The target is the YlxR domain-containing protein from Helicobacter.

Target sequence: MKQPKQMRMCVKCRKRFYQKELLRLQSNGYSVCQFSGRGRSFYVCEECLGQPKTLQVIIKMNKLKPSEHHASTLKEIWNLWKK

Starting minibinder sequence: SPEEDLQEFINIFKKFAEGKYPYSYEDIEDILYVLESFIDMNIEDNPKIFKEFKKDIKKAKKKLKKYKNDKKKIKKILKEIEDIIKKAKKKLQQ

Co-folded model of the target and the binder:
Amino acid sequence: MKQPKQMRMCVKCRKRFYQKELLRLQSNGYSVCQFSGRGRSFYVCEECLGQPKTLQVIIKMNKLKPSEHHASTLKEIWNLWKK
Amino acid sequence: SPEEDLQEFINIFKKFAEGKYPYSYEDIEDILYVLESFIDMNIEDNPKIFKEFKKDIKKAKKKLKKYKNDKKKIKKILKEIEDIIKKAKKKLQQ
């Protein structure tokens, strides 16, 4: 049976999308990571992933310490998602 | 604009409180997480309005977690959240 349709909100633009249209992310307290299957997650649409302010939102929402590595970590997750 | 964003949140919580669309507790948590992000990003520009707003949303979120298995109480709390957002929007328009 197909998964039910789920709508989730992009944390950056606040528009609602079907869940499959969104990158699903999680915080481990130190960085952003892919959703592990358990715990609190949040969603970002592809358009917003290309915007610099999106990382600022993610850092602030998850109370992450500033790090030069956050941007490259998010880009790596994004690239894997698009495969 | 903040006013337009708040109207969007009002409409969302109104629809959930009315029961027009199926939703899970996780749907409500997701939208509250986004709303809290919006509040935090606006505190510097309007601290009096958004600090009060943040406090009110924190209280409502605590109630939702306490009663997450009680659909009647969740519906009441969703109406409370809608009213909290309306209050914040009204203050921004003043």
């Amino acid at each position: 049976m197909k998964q039910p349709k789920q709508m989730r909100m992009c944390v950056k633009c606040r528009k609602r999308f079907y869940q499959k249209e969104l990158l699903r992310l999680q915080s481990n307290g130190y960085s952003v990571c892919q959703f592990s299957g358990r715990g609190r997650s949040f969603y970002v649409c592809e358009e917003c992933l290309g915007q610099p302010k999106t990382l600022q939102v993610i850092i602030k929402m998850n109370k992450l310490k500033p790090s030069e590595h956050h941007a490259s970590t998010l880009k790596e997750i994004w690239n894997l998602w698009k495969k | 604009s903040p006013e337009e964003d708040l109207q969007e949140f009002i409409n969302i919580f109104k629809k959930f409180a009315e029961g027009k669309y199926p939703y899970s507790y996780e749907d409500i948590e997701d939208i509250l997480y986004v709303l809290e992000s919006f509040i935090d990003m606006n505190i510097e520009d309007n601290p009096k309005i958004f600090k009060e707003f943040k406090k009110d949303i924190k209280k409502a979120k605590k109630k939702l977690k306490k009663y997450k298995n009680d659909k009647k109480k969740i519906k009441k709390i969703l109406k409370e959240i809608e009213d909290i957002i309306k209050k914040a929007k009204k203050k921004l328009q003043q």

All structures here, and all verdicts on whether binding rises, falls or holds, are computed rather than measured.

## Mutant 1: D30M

D30, on the binder's second helix, rests against target R8 and hydrogen bonds to the backbone of target M9. How does D30M look for binding?

Poor; predicted binding deteriorates, and the starting design remains the running best. The mutant cannot be placed reliably on the target. Methionine lacks both the charge and the hydrogen-bonding oxygens of aspartate, which may explain the loss.

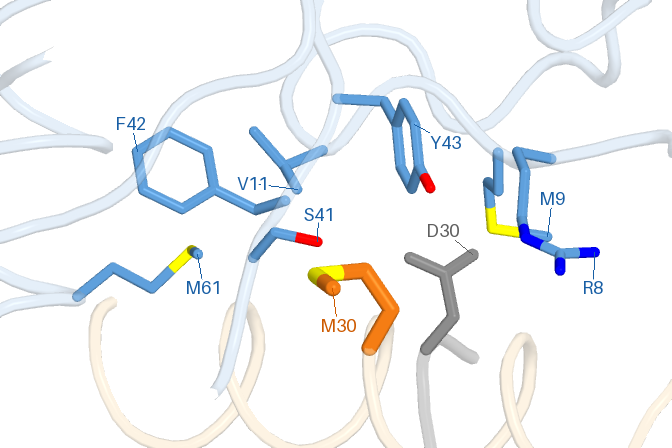
D30M near target R8, M9 and Y43, with the old side chain in gray, the new one in orange and target residues in blue. These views use one predicted model apiece and draw its polar contacts as dashes; the text counts only contacts that most of the models share.

## Mutant 2: D27E

Binder D27, also on the second helix, forms a salt bridge with target R8. What consequence does D27E have for binding?

Predicted binding becomes stronger, and D27E is carried forward. E27 pairs with target R16 instead and lies against target M7. Binder E8, Y21 and S24 pick up contacts with target R14, R16 and Q6 respectively, while V34 and F38 lose some packing. The extra methylene probably lets the same charge reach a better-placed partner.

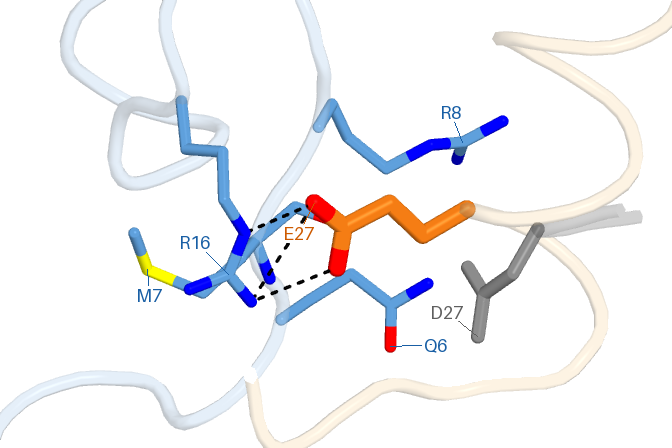
D27E with target Q6, M7, R8 and R16.

## Mutant 3: P2L

P2, at the start of the binder's first helix, has no lasting contact with the target. After P2L, how well does this binder bind?

About as well as before, by prediction, so proline stays. Leucine finds no regular partner either, which suggests that this position lies too far from the interface to matter much.

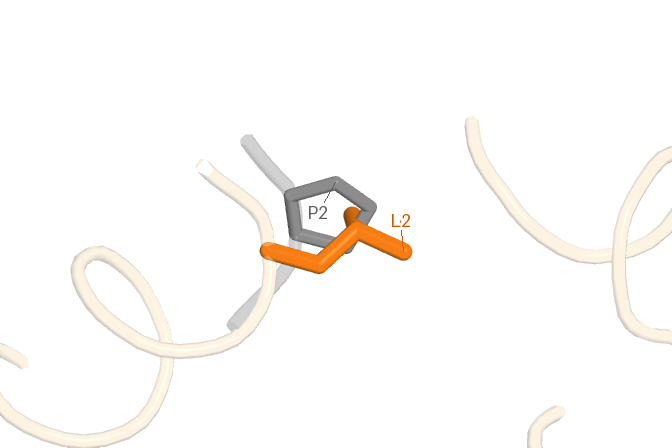
P2L, with no target residue near enough to draw.

## Mutant 4: I31K

Binder I31, on the second helix, sits against target M9. Consider I31K. Does it raise, lower or preserve binding?

It sharply lowers predicted binding, and I31 is kept. No dependable bound arrangement emerges. The likely cause is that a charged amine replaces a branched hydrocarbon beside a nonpolar methionine, on a target surface already rich in positive charge.

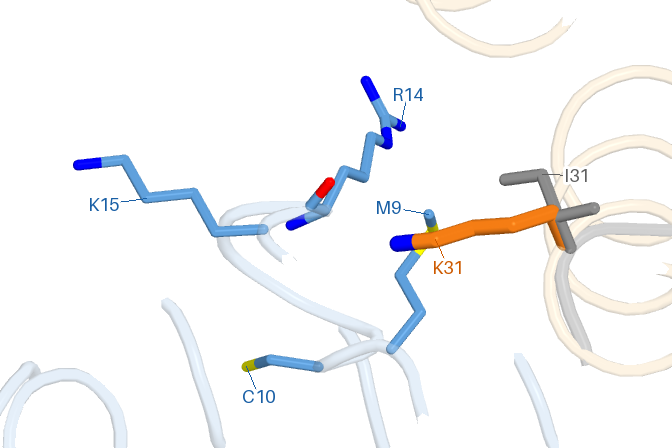
I31K laid onto the earlier design's pose, with target M9, C10, R14 and K15.

## Mutant 5: Y21E

Y21, in the loop between the binder's first two helices, leans on target R16. How does Y21E look for binding?

Promising: modelled binding improves, and Y21E/D27E becomes the running best. E21 still lies along R16 and adds a salt bridge to it, plausibly the source of the gain. Binder F16 also meets R16, and F9 reaches target M9. Binder D30 gains contact with target Y43, although salt bridges from D30 to target R8 and from E8 to target R14 lapse.

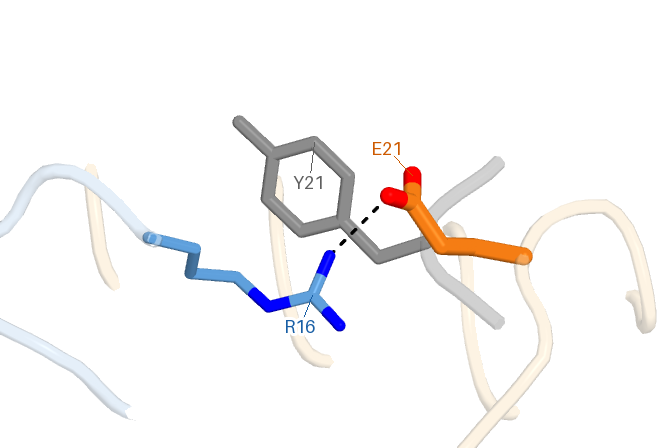
Y21E beside target R16.

## Mutant 6: D30P

In the running best, binder D30 nestles against target R8 and Y43. What consequence does D30P have for binding?

Binding is predicted to become much weaker, so the replacement is dropped. There is no trustworthy complex to inspect. Proline removes the negative charge and has no backbone amide hydrogen, so it may also distort the second helix where it meets the target.

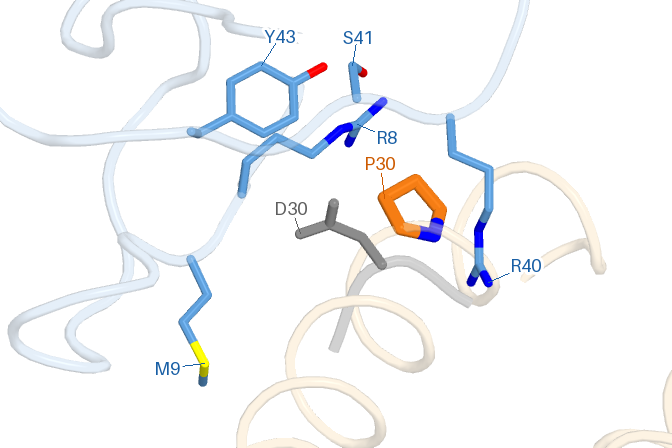
D30P with target R8, M9, R40, S41 and Y43.

## Mutant 7: I12Q

I12, on the binder's first helix, only grazes target M9 and R14. After I12Q, how well does this binder bind?

The prediction is about as well as before, and I12 stays. Q12 touches target R16 and binder D5 settles against target R14, but packing is lost between binder F9 and target M9 and between binder E21 and R16. These gains and losses may simply cancel.

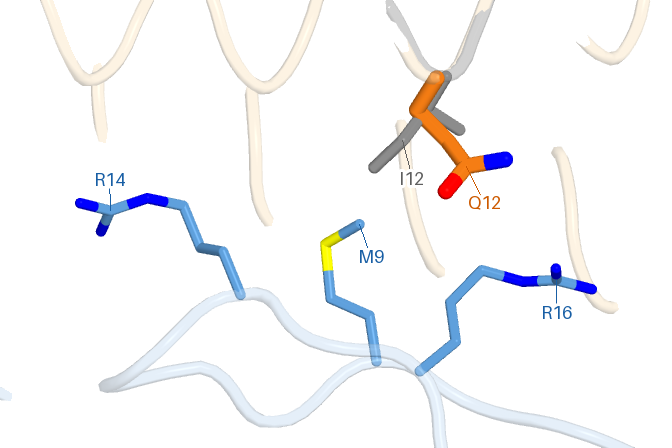
I12Q with target M9, R14 and R16.

## Mutant 8: M41R

M41, late in the binder's second helix, lies against target K60. Consider M41R. Does it raise, lower or preserve binding?

It lowers computed binding, so methionine is retained. R41 still touches K60 but brings its positive charge close to target R14. Repulsion probably outweighs the contacts gained elsewhere, which include a salt bridge from binder E8 to R14.

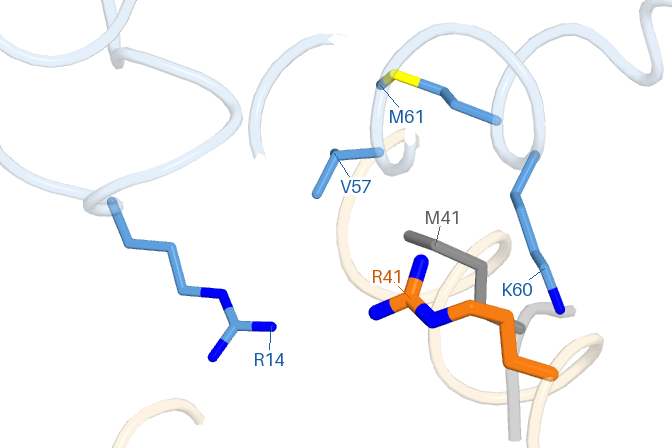
M41R with target R14, V57, K60 and M61.

## Mutant 9: D30L

Binder D30 still contacts R8 and Y43, both on strands of the target. How does D30L look for binding?

Very poor; predicted binding deteriorates greatly, and D30 remains. The mutant has no convincing placement on the target. Leucine resembles aspartate in shape and suits a helix, so backbone distortion is an unlikely explanation here. Methionine, proline and leucine all lack a carboxylate, which this arginine-lined spot appears to need.

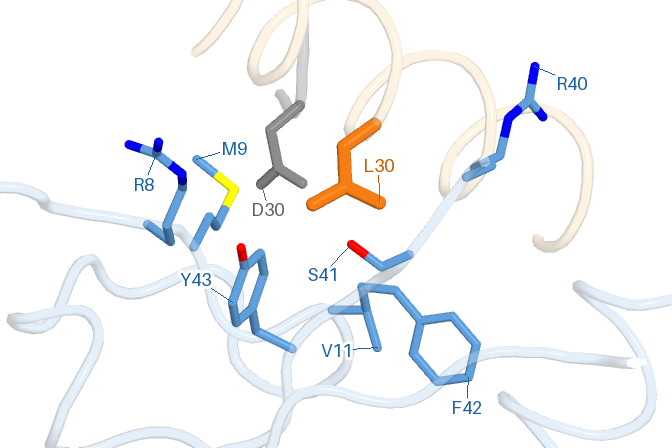
D30L amid target residues including R8, M9, R40 and Y43.

## Mutant 10: E21D

Binder E21 both lies along target R16 and forms a salt bridge with it. What consequence does E21D have for binding?

Modelled binding becomes weaker, and glutamate stays. D21 hardly reaches R16, and the bridge disappears. Binder E8 and D30 regain salt bridges, while F9 and V34 come away from target M9. Negative charge alone seems insufficient here: the side chain must also span the gap from the loop.

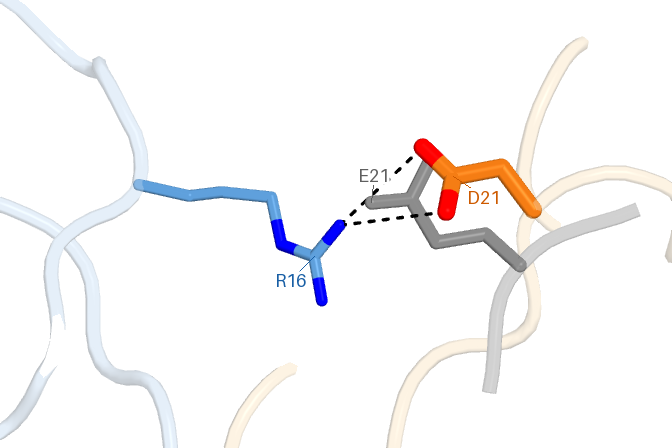
E21D beside target R16.

## Mutant 11: V34D

V34, midway along the binder's second helix, touches target M9 and V11. After V34D, how well does this binder bind?

It is expected to bind about as well as before, so the running best is unchanged. D34 keeps the contact with M9 but loses V11. Among other shifts, binder D30 gains a salt bridge to target R8. The target's positive surface may compensate an acid for the lost nonpolar contact, though the contacts do not settle this.

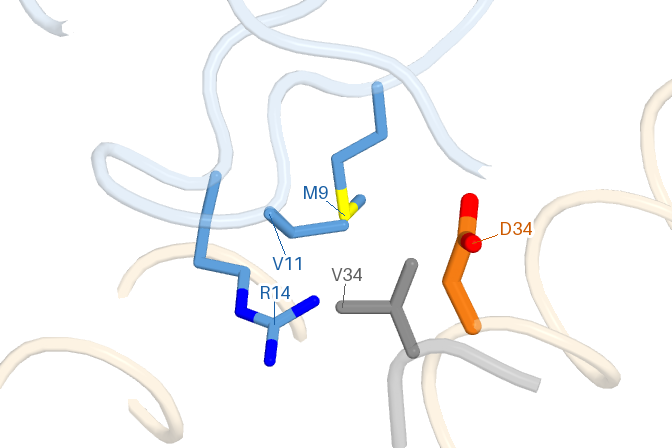
V34D with target M9, V11 and R14.

## Mutant 12: F9A

F9, on the binder's first helix, sets its ring against target M9 and R14. Consider F9A. Does it raise, lower or preserve binding?

It lowers predicted binding, and F9 is kept. Alanine makes no persistent contact, and the binder shifts on the target. Binder F16 moves from target R16 to M9, and the salt bridge to target R14 passes from binder D5 to E8. The large ring probably helps seat the first helix.

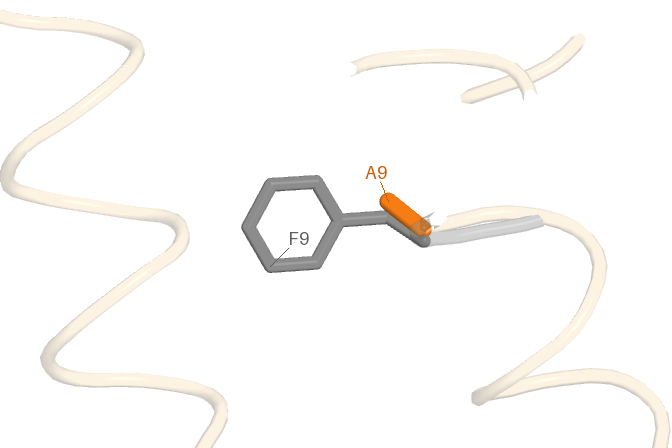
F9A, with the old binder laid onto the new pose and no target residue close enough to draw.

## Mutant 13: E27D

Binder E27 touches target M7 and pairs with target R16. How does E27D, which restores the starting residue, look for binding?

Poor; computed binding deteriorates, so E27 stays. D27 still forms a salt bridge with R16 but loses M7, and binder F9, E21 and D30 each give up some packing. Since both acids can pair with R16, glutamate's advantage may lie in the geometry of that pairing and in its contact with M7.

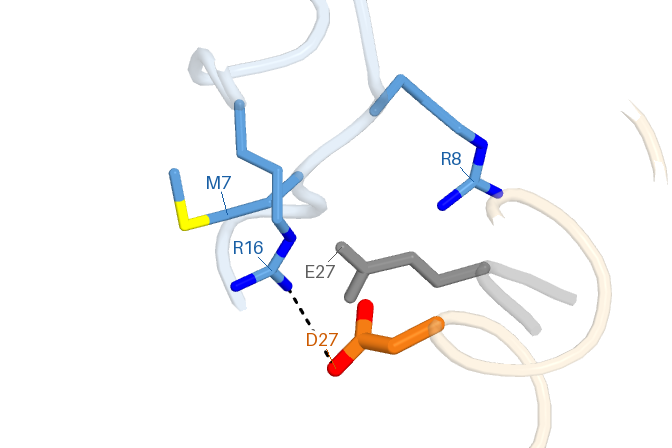
E27D with target M7, R8 and R16.

## Mutant 14: E21R

From the binder's loop, E21 holds target R16 through close contact and opposite charge. What consequence does E21R have for binding?

Predicted binding becomes far weaker, and the replacement is discarded. R21 still lies against R16, but like charges now face each other. Turning attraction into repulsion would explain why this costs more than shortening the acid to aspartate.

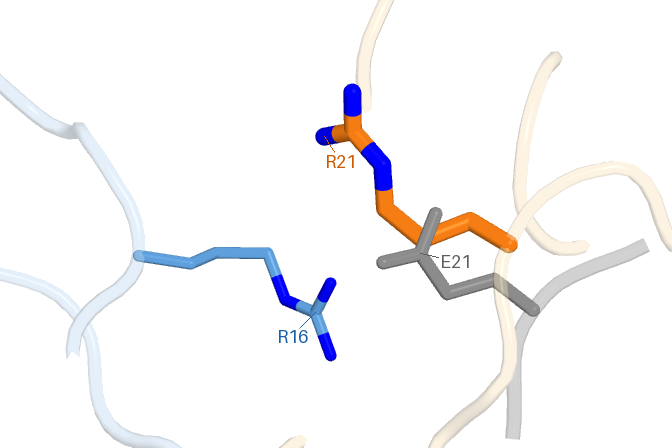
E21R beside target R16.

## Mutant 15: Y33K

Y33, on the binder's second helix, rests on target R40 and M61. After Y33K, how well does this binder bind?

Much less well than before, the prediction says, and Y33 remains. K33 hydrogen bonds to the backbone of target S41, but gives up the ring's contacts and puts a positive charge near target R8 and R40. Binder F16 and E21 also lose packing against target R16. Lost surface contact and repulsion probably act together.

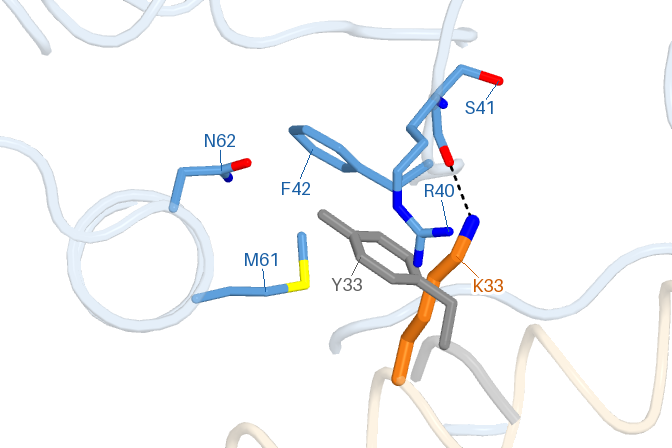
Y33K with target R40, S41, F42, M61 and N62.

## Mutant 16: Y33Q

The ring of binder Y33 spans target R40, in a loop, and M61, in a helix. Consider Y33Q. Does it raise, lower or preserve binding?

It lowers modelled binding, so tyrosine stays. Q33 keeps R40 and hydrogen bonds to the backbone of target S41, but no longer meets M61. Neutral glutamine does less harm than lysine, suggesting that losing the ring is one cost and adding positive charge another.

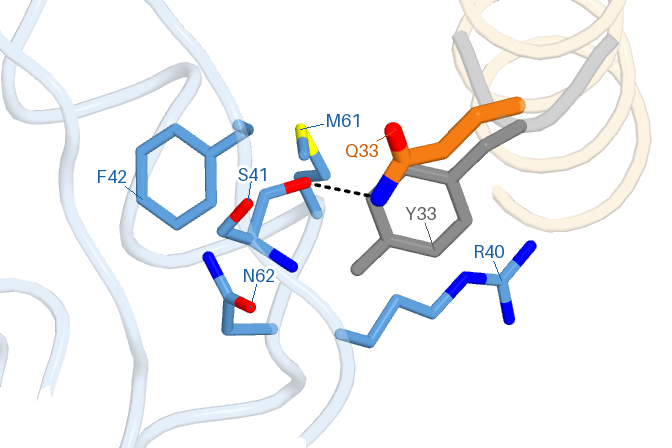
Y33Q with target R40, S41, F42, M61 and N62.

## Mutant 17: E27K

Binder E27 lies against target M7 and, like binder E21, forms a salt bridge with target R16. How does E27K look for binding?

Very poor; predicted binding falls steeply, and E27 is retained. The modelled complex is too uncertain for its contacts to be read. Lysine presumably breaks the salt bridge and is repelled by target R16 and R8.

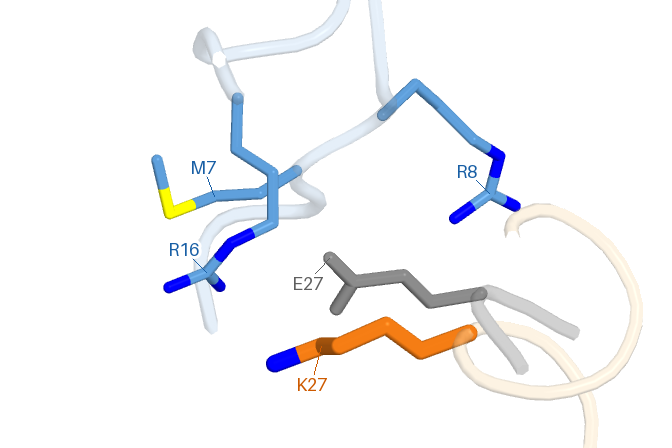
E27K with target M7, R8 and R16.

## Mutant 18: V34I

Binder V34 sits on the nonpolar side chains of target M9 and V11. What consequence does V34I have for binding?

Binding is predicted to become stronger, and V34I joins the running best. I34 keeps both partners. Binder D30 now forms salt bridges with target R8 and R40, the backbone of binder P22 hydrogen bonds to target R16, and binder K61 no longer sits close to the like-charged R40. Binder F9 loses target M9, and D30 loses target Y43. The extra carbon may fill the patch better and nudge the helix toward more favorable charge pairing.

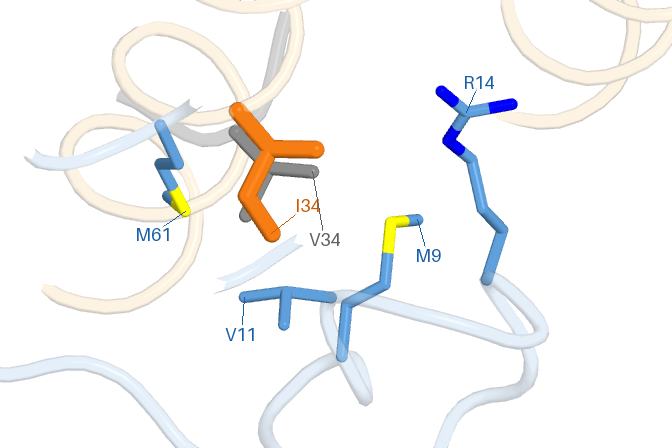
V34I with target M9, V11, R14 and M61.

## What this target wants from a binder

The best design of the series is Y21E/D27E/V34I, predicted to bind far better than the start, with a confidently modelled interface.

Its sequence: SPEEDLQEFINIFKKFAEGKEPYSYEEIEDILYILESFIDMNIEDNPKIFKEFKKDIKKAKKKLKKYKNDKKKIKKILKEIEDIIKKAKKKLQQ

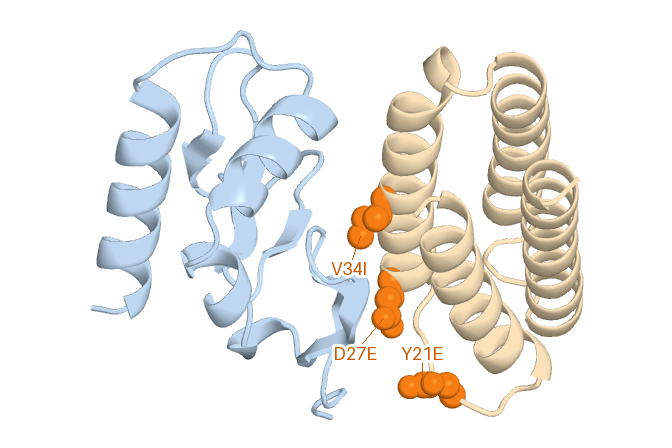
The whole final complex, with the target in pale blue, the binder in pale orange and the side chains of Y21E/D27E/V34I as orange spheres.

The predictions favor acids that reach the target's arginines. Binder positions 21 and 27 do best as glutamates, both paired with target R16, and the shorter aspartate serves less well at either. Position 30 favors aspartate, next to target R8 and R40, over every nonpolar replacement tried.

They also favor sizeable hydrophobic side chains alongside those acids: binder F9 against target R14, I31 against M9, Y33 across R40 and M61, I34 on M9 and V11, and M41 against K60 and M61. Position 34 tolerates aspartate but does best with isoleucine, while the replacements at 2 and 12 make little difference.

The main thing to avoid is positive charge facing this target, which lowers predicted binding at binder positions 21, 27, 31, 33 and 41. Removing the ring at 9 or 33, or the carboxylate at 30, is also predicted to weaken binding.